Changing a nanobody against an FeS cluster biogenesis protein

The target is the FeS cluster biogenesis domain-containing protein from Lactobacillaceae.

Target sequence: MKIEVTEQAQAKLEKYVEADKKILLDLDDGFGRYSDEGTCALLTKFRILVLDEGADLSDYSVHLESPIGTIYFKDSAKAFLDDGMSLKVDPKTQLLVFSNTKEIIDKSVNIIDAK

Starting nanobody binder, numbered sequentially along the chain: EVQLVESGGGLVQPGGSLRLSCAASGRVSIIFIMAWYRQAPGKGRELVAGITRKGRTNYADSVKGRFTISRDNAKNTLYLQMNSLRPEDTAVYYCAASTRLGLSIGRFSEENFAYWGQGTLVTVSS

Co-folded model of the target and the binder:
Amino acid sequence: MKIEVTEQAQAKLEKYVEADKKILLDLDDGFGRYSDEGTCALLTKFRILVLDEGADLSDYSVHLESPIGTIYFKDSAKAFLDDGMSLKVDPKTQLLVFSNTKEIIDKSVNIIDAK
Amino acid sequence: EVQLVESGGGLVQPGGSLRLSCAASGRVSIIFIMAWYRQAPGKGRELVAGITRKGRTNYADSVKGRFTISRDNAKNTLYLQMNSLRPEDTAVYYCAASTRLGLSIGRFSEENFAYWGQGTLVTVSS
Repeated sequence: MKIEVTEQAQAKLEKYVEADKKILLDLDDGFGRYSDEGTCALLTKFRILVLDEGADLSDYSVHLESPIGTIYFKDSAKAFLDDGMSLKVDPKTQLLVFSNTKEIIDKSVNIIDAK
Repeated sequence: EVQLVESGGGLVQPGGSLRLSCAASGRVSIIFIMAWYRQAPGKGRELVAGITRKGRTNYADSVKGRFTISRDNAKNTLYLQMNSLRPEDTAVYYCAASTRLGLSIGRFSEENFAYWGQGTLVTVSS
């Protein structure tokens, strides 16, 4: 399964990819190993988690092929996946934007270096 | 798009040195990775050395310690310093560029490069 990552989005992740970090496109729903405890499942919010190479990825069994390598994805969030997913950069805010063929899923995806 | 023009090839004796240059033009700000490939007569094209925009390098085992890849991002120019040249280094040398960062494994594989120069011939002969 593939996700488009524009050159501008690749540039935002370049240093992590060159350092061989693991890149997760993470639904922040209050569940799973790396979720914030206070997050409410009523609000759809995604983030890019950057983890060290040896991090436990057992909750992230869905693998997205991309120009920056494998992007790890929560199995529990697979309903958002389709054939036309993308990560782009909003030219005004400079934040990452996650979309699929149906909608813009999250206009303000932050990058979190969690180690 | 991106255009690549190699220069600096020629005839050199074994043990000699040569410096290749590759000038990039067009949409150069989106080039993440550059590499030198070579193709000897009757052989497939092989990676010689690659370099990322941040300066991380990869070398073929056959050239380690003899060749040095570098890039000048301000001039959009890729270089290959070739020292201690051997007859088996005789080949057409190609500059290649990618707008994809790629996986850390396979980052410098041929399929990751969409842009190629026309090549410059290096002949090493006694």

All structures and binding outcomes here are computed predictions, not experimental measurements.

1. Problem: The starting binder is the first reference. What do I30→N in its CDR1 loop and R107→F in CDR3 do together? Solution: Predicted affinity is lower, and the reference stays. One change removes a hydrophobic side chain and the other a positive charge, but neither binder is placed reliably on the target, so contacts cannot explain the result.

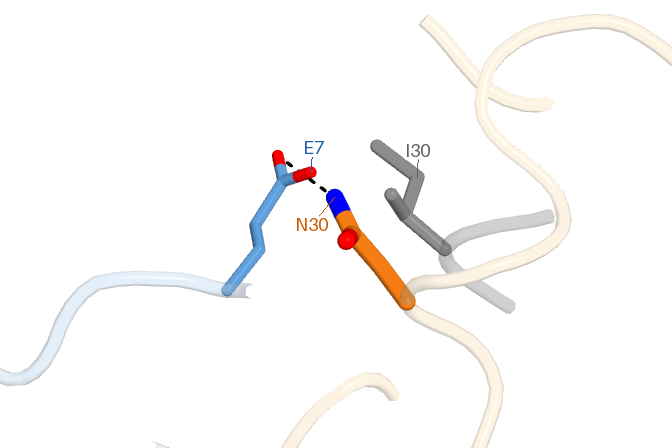
Binder change I30→N near target E7, with the old side chain gray, the new one orange and target residues blue. These views use one predicted model apiece and draw its polar contacts as dashes; a bond that most other predictions lack is treated as absent in the text.

2. Problem: How does the binder fare with K54→R in CDR2 and R100→M in CDR3? Solution: Predicted affinity is higher, and this variant becomes the reference. A defined binding mode appears: R54 lies against target E14, K15 and E18, forming a salt bridge with E18, while M100 rests on target P67. Both pairings make chemical sense, but neither change can be credited alone.

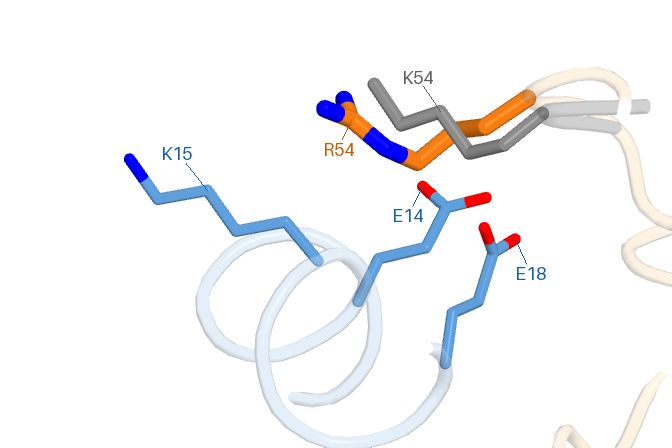
Binder change K54→R beside target E14, K15 and E18.

3. Problem: What if the binder takes F32→Y in CDR1 along with the reversal M100→R? Solution: Predicted affinity is much lower, so both are dropped. In the reference, F32 lies against target helix residues E7, Q10, A11 and E14, and M100 against target P67. The variant has no dependable placement. Added polarity at either position could be responsible.

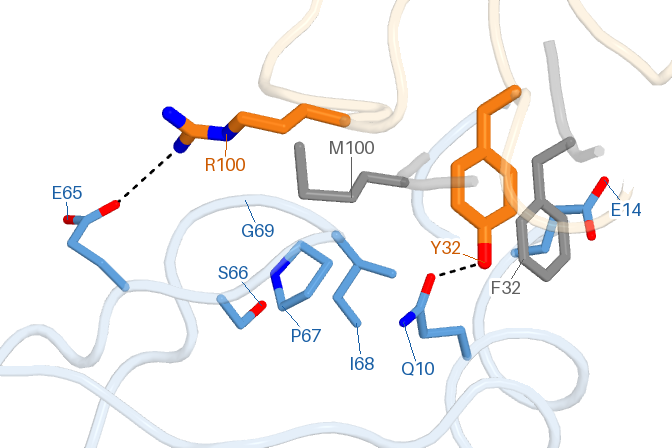
Binder changes F32→Y and M100→R with target Q10, E14 and E65 through G69.

4. Problem: What follows from L101→H in the binder's CDR3? Solution: The variant has much lower predicted affinity, and L101 stays. Leucine nestles among target Q10, E14, V17 and I68, while its backbone hydrogen-bonds to target Q10 and P67. With histidine, the binding mode is unresolved. A flat, polar ring probably fits poorly in this partly hydrophobic spot between helix and loop.

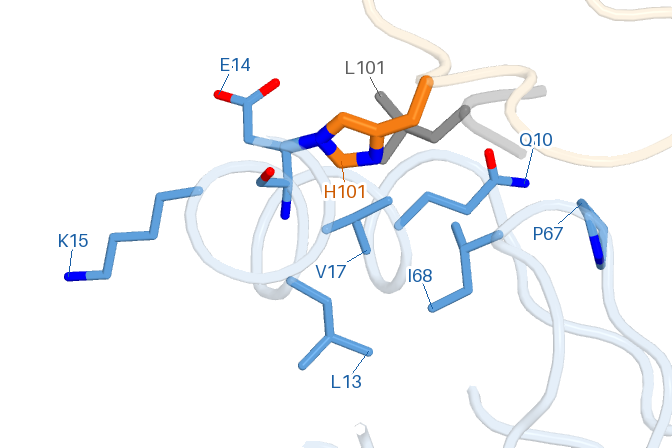
Binder change L101→H among target Q10, E14, V17, P67 and I68.

5. Problem: What happens when R54→A shortens this CDR2 side chain of the binder? Solution: Predicted affinity is about the same, and the reference keeps R54. Alanine still touches target E18 but gives up the salt bridge and the contacts with target E14 and K15. Binder S104 also loses its hydrogen bond to target D20. These interactions seem dispensable, which hints that R100→M mattered in variant 2.

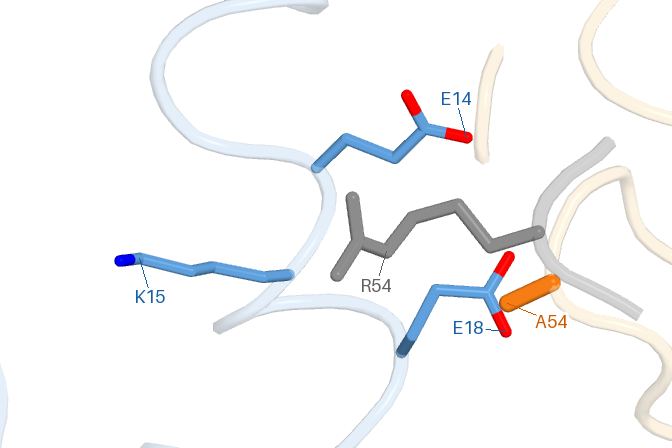
Binder change R54→A beside target E14, K15 and E18.

6. Problem: How does M100→L, a swap between hydrophobic residues in CDR3, affect the binder? Solution: Predicted affinity is lower, so M100 remains. Methionine leans on target P67, whereas the leucine variant cannot be positioned with confidence. Hydrophobicity alone appears insufficient, and a flexible, unbranched chain may follow the proline ring better.

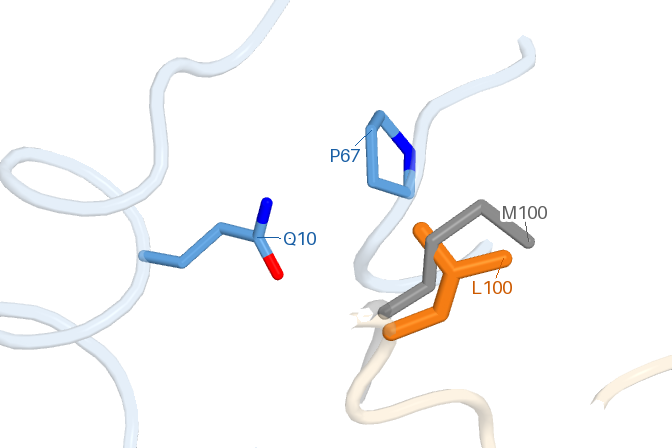
Binder change M100→L near target Q10 and P67.

7. Problem: What does a larger aromatic ring, F32→W, do in the binder's CDR1? Solution: It gives much lower predicted affinity and is set aside. The fit of F32 against target E7, Q10, A11 and E14 gives way to an uncertain placement. Tryptophan may be too bulky for this face of the helix.

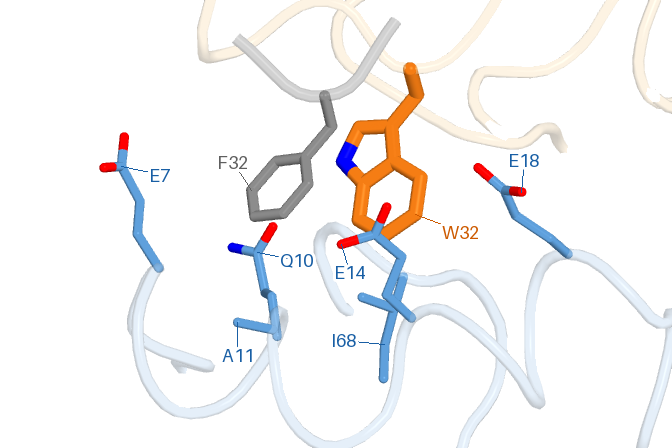
Binder change F32→W with target E7, Q10, A11, E14, E18 and I68.

8. Problem: How does the binder respond to R54→W in CDR2? Solution: Predicted affinity is much lower, and R54 stays. Arginine lies along target E14, K15 and E18, but no clear binding mode emerges with tryptophan. Since alanine is tolerated, the likely cause is a large, rigid ring on this charged surface, more than the missing salt bridge.

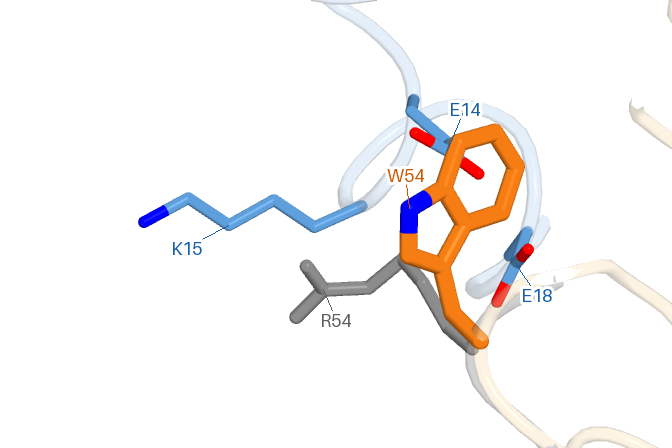
Binder change R54→W, overlaid on the reference pose, with target E14, K15 and E18.

9. Problem: What comes of putting a small amide in the binder's CDR1 with F32→N? Solution: Much lower predicted affinity results, so F32 is retained. The variant has no trustworthy position on the target. Asparagine probably cannot replace the broad nonpolar face that phenylalanine offers to target A11 and the side-chain carbons of E7, Q10 and E14.

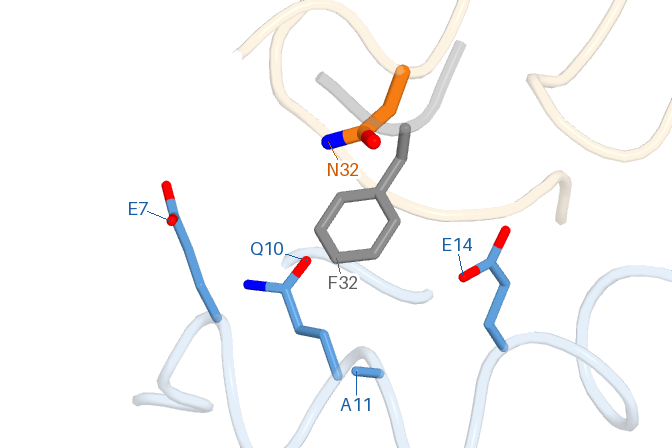
Binder change F32→N beside target E7, Q10, A11 and E14.

10. Problem: Where do T52→R in CDR2 and T99→H in CDR3 leave the binder? Solution: Its predicted affinity is much lower, and neither is kept. In the reference, T52 touches and hydrogen-bonds to target E18, and the T99 backbone bonds to target Q10. The variant's placement is unreliable. Although arginine could pair with glutamate, either larger side chain may crowd a close contact.

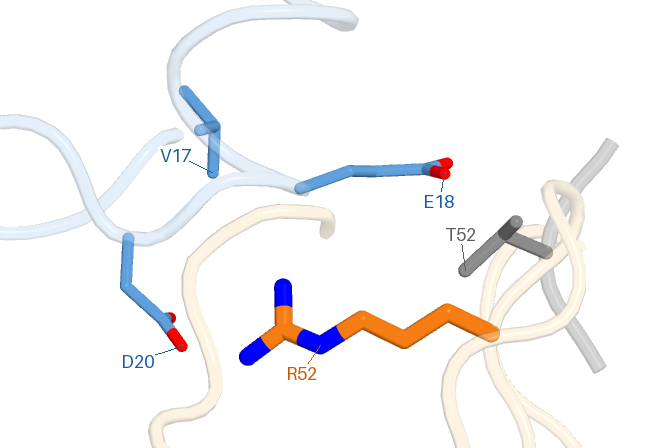
Binder change T52→R near target V17, E18 and D20.

11. Problem: What is the effect of L101→N with S104→T, both in the binder's CDR3? Solution: Predicted affinity is much lower, and the reference stands. L101 contacts target Q10, E14, V17 and I68, and S104 hydrogen-bonds to target D20, but the variant finds no settled arrangement. Losing the hydrophobic leucine is a plausible cause given variant 4, though S104→T may contribute.

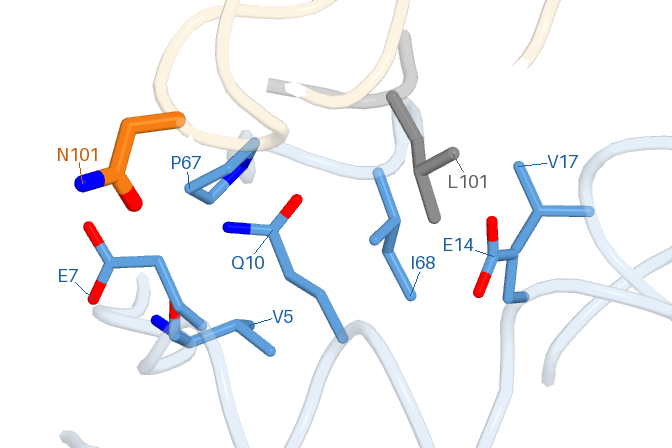
Binder change L101→N, overlaid on the reference pose, with target Q10, E14, V17, P67 and I68.

12. Problem: How does R107→Y in the binder's CDR3 turn out? Solution: This variant shows much lower predicted affinity, so R107 remains. Arginine hydrogen-bonds to the backbone of target V17, while the tyrosine variant is not reliably placed. A long, positive side chain may suit the exposed carbonyls near the helix end better than an aromatic ring does.

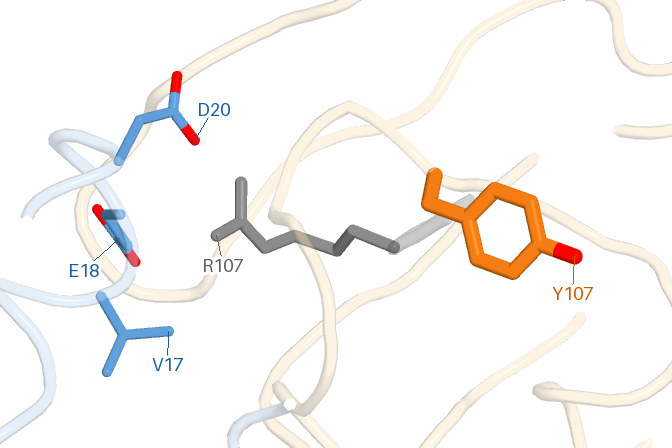
Binder change R107→Y, overlaid on the reference pose, with target V17, E18 and D20.

13. Problem: What happens when L103→N makes the binder's CDR3 more polar? Solution: Predicted affinity is higher, and N103 joins R54 and M100 in the reference. Leucine sits against target G69, whereas asparagine only grazes target I68 and G69, and the bond from binder S104 to target D20 disappears. These contacts do not explain the gain, though a polar residue may suit the rim of the interface.

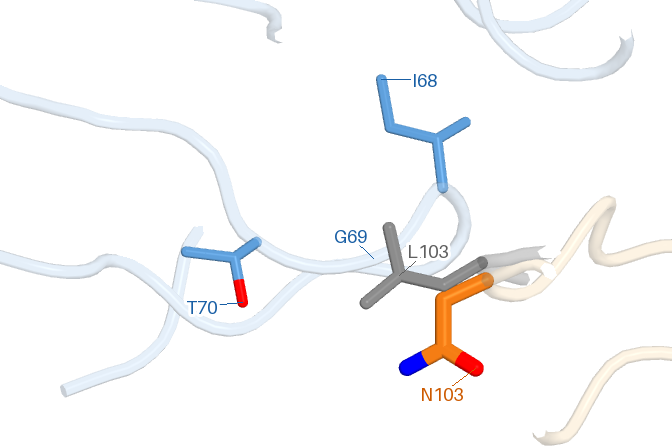
Binder change L103→N beside target I68, G69 and T70.

14. Problem: How does the binder do with F32→R in CDR1 and S104→H in CDR3? Solution: Predicted affinity is much lower, and both are discarded. R32 forms salt bridges with target E7 and E14 and a hydrogen bond with Q10, but lacks phenylalanine's contact with target A11. H104 bonds to target D20, which serine only brushes. Elsewhere, binder L101 and N103 gain contacts, while binder I30, R54 and T99 lose links to target E7, E14 and Q10, respectively. The new polar bonds may not repay the lost ring and shifted fit, although the two changes are not separated.

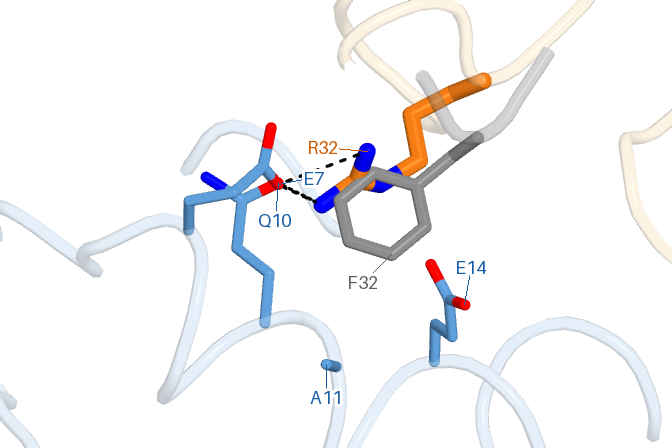
Binder change F32→R with target E7, Q10, A11 and E14.

15. Problem: What does the binder's CDR1 change F32→Y do on its own? Solution: Predicted affinity is much lower, and F32 stays. One added hydroxyl turns a defined fit on target E7, Q10, A11 and E14 into an uncertain one. The site may lack room for that group, and this change could have been enough to cause the drop in variant 3.

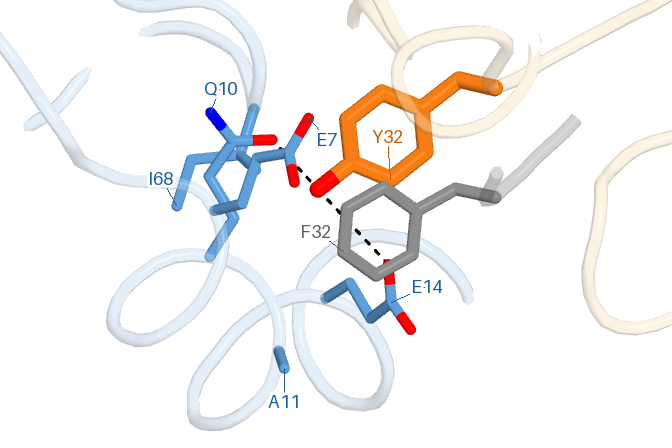
Binder change F32→Y with target E7, Q10, A11, E14 and I68.

16. Problem: What results from the neighboring changes L101→I and G102→A in the binder's CDR3? Solution: The pair gives lower predicted affinity and is not carried forward. I101 keeps leucine's partners, both positions keep their backbone bonds to target P67, and A102 adds contact with target I68. The contacts leave the decline unexplained, but altered branching or the loss of glycine might strain the loop.

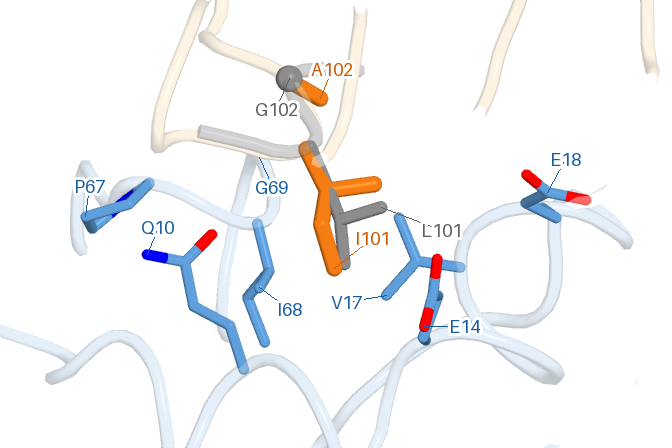
Binder changes L101→I and G102→A among target Q10, E14, V17, P67 and I68.

17. Problem: How does S29→I in the binder's CDR1 compare with the reference? Solution: Predicted affinity is higher, making this variant the reference. Neither residue touches the target consistently, so the effect is presumably indirect, perhaps through the shape of CDR1. Binder S104 regains its hydrogen bond to target D20, but variants 5 and 13 suggest that this bond counts for little.

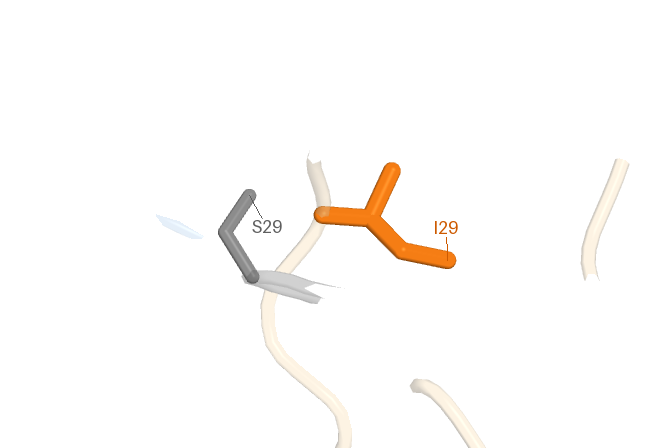
Binder change S29→I, with the earlier binder overlaid on the variant's pose and no target residue near enough to draw.

18. Problem: What do F32→T in CDR1 and T99→E in CDR3 mean for the binder? Solution: Predicted affinity is much lower, and the reference is unchanged. F32 covers the target helix, and T99 touches target E7 while its backbone bonds to target Q10. The variant has no convincing placement. Loss of the ring, repulsion between binder E99 and target E7, or both could be at work.

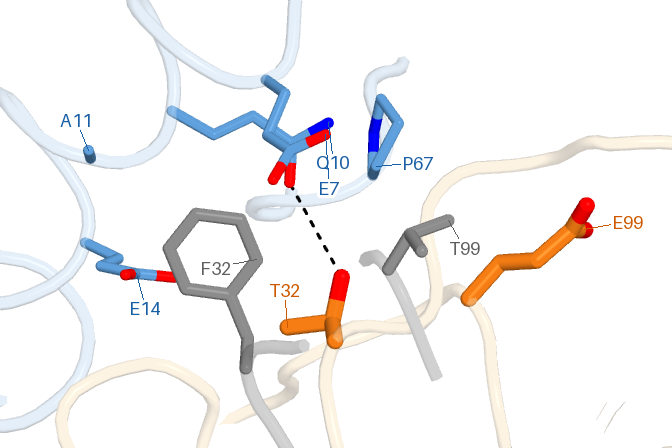
Binder changes F32→T and T99→E with target E7, Q10, A11, E14 and P67.

The best design overall is variant 17, carrying S29→I, K54→R, R100→M and L103→N. Its predicted affinity is much higher than that of the starting binder, and its interface is modelled with moderate confidence.

Final sequence: EVQLVESGGGLVQPGGSLRLSCAASGRVIIIFIMAWYRQAPGKGRELVAGITRRGRTNYADSVKGRFTISRDNAKNTLYLQMNSLRPEDTAVYYCAASTMLGNSIGRFSEENFAYWGQGTLVTVSS

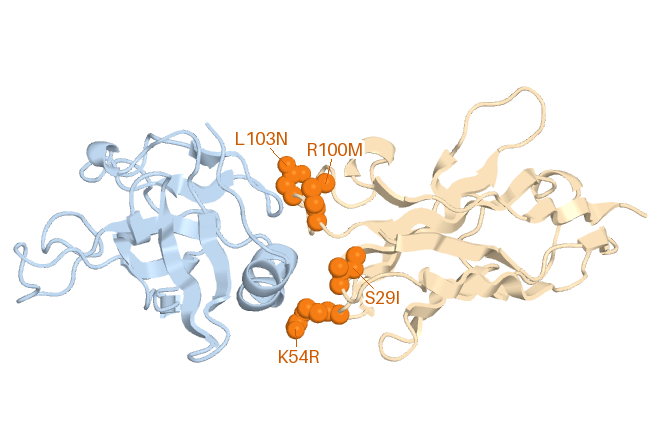
The whole final complex, with the target pale blue, the binder pale orange and side chains that differ from the start as orange spheres.

For this target, the predictions favor closely fitting nonpolar side chains against its E7 to E18 helical stretch and its P67 to G69 loop. In the binder, that means phenylalanine at 32 over target A11, methionine at 100 on target P67, and leucine at 101 beside target V17 and I68. The backbone of binder T99, L101 and G102 supplies hydrogen bonds to target Q10 and P67.

Around this core, binder I30 touches target E7, T52 hydrogen-bonds to target E18, and R53 and R54 pair with target E14 and E18, although alanine serves about as well at 54. The predictions also prefer binder N103 and I29, which make little or no direct contact, and R107, although its bond to target V17 is not among the final contacts.

They argue against larger or more polar residues at binder position 32, leucine at 100, polar residues at 101, and aromatic rings at 54 or 107. Bulkier residues at 52, 99, 102 and 104 are suspect too, though each appears only alongside another change. Extra salt bridges to this acidic surface do not by themselves ensure higher predicted affinity.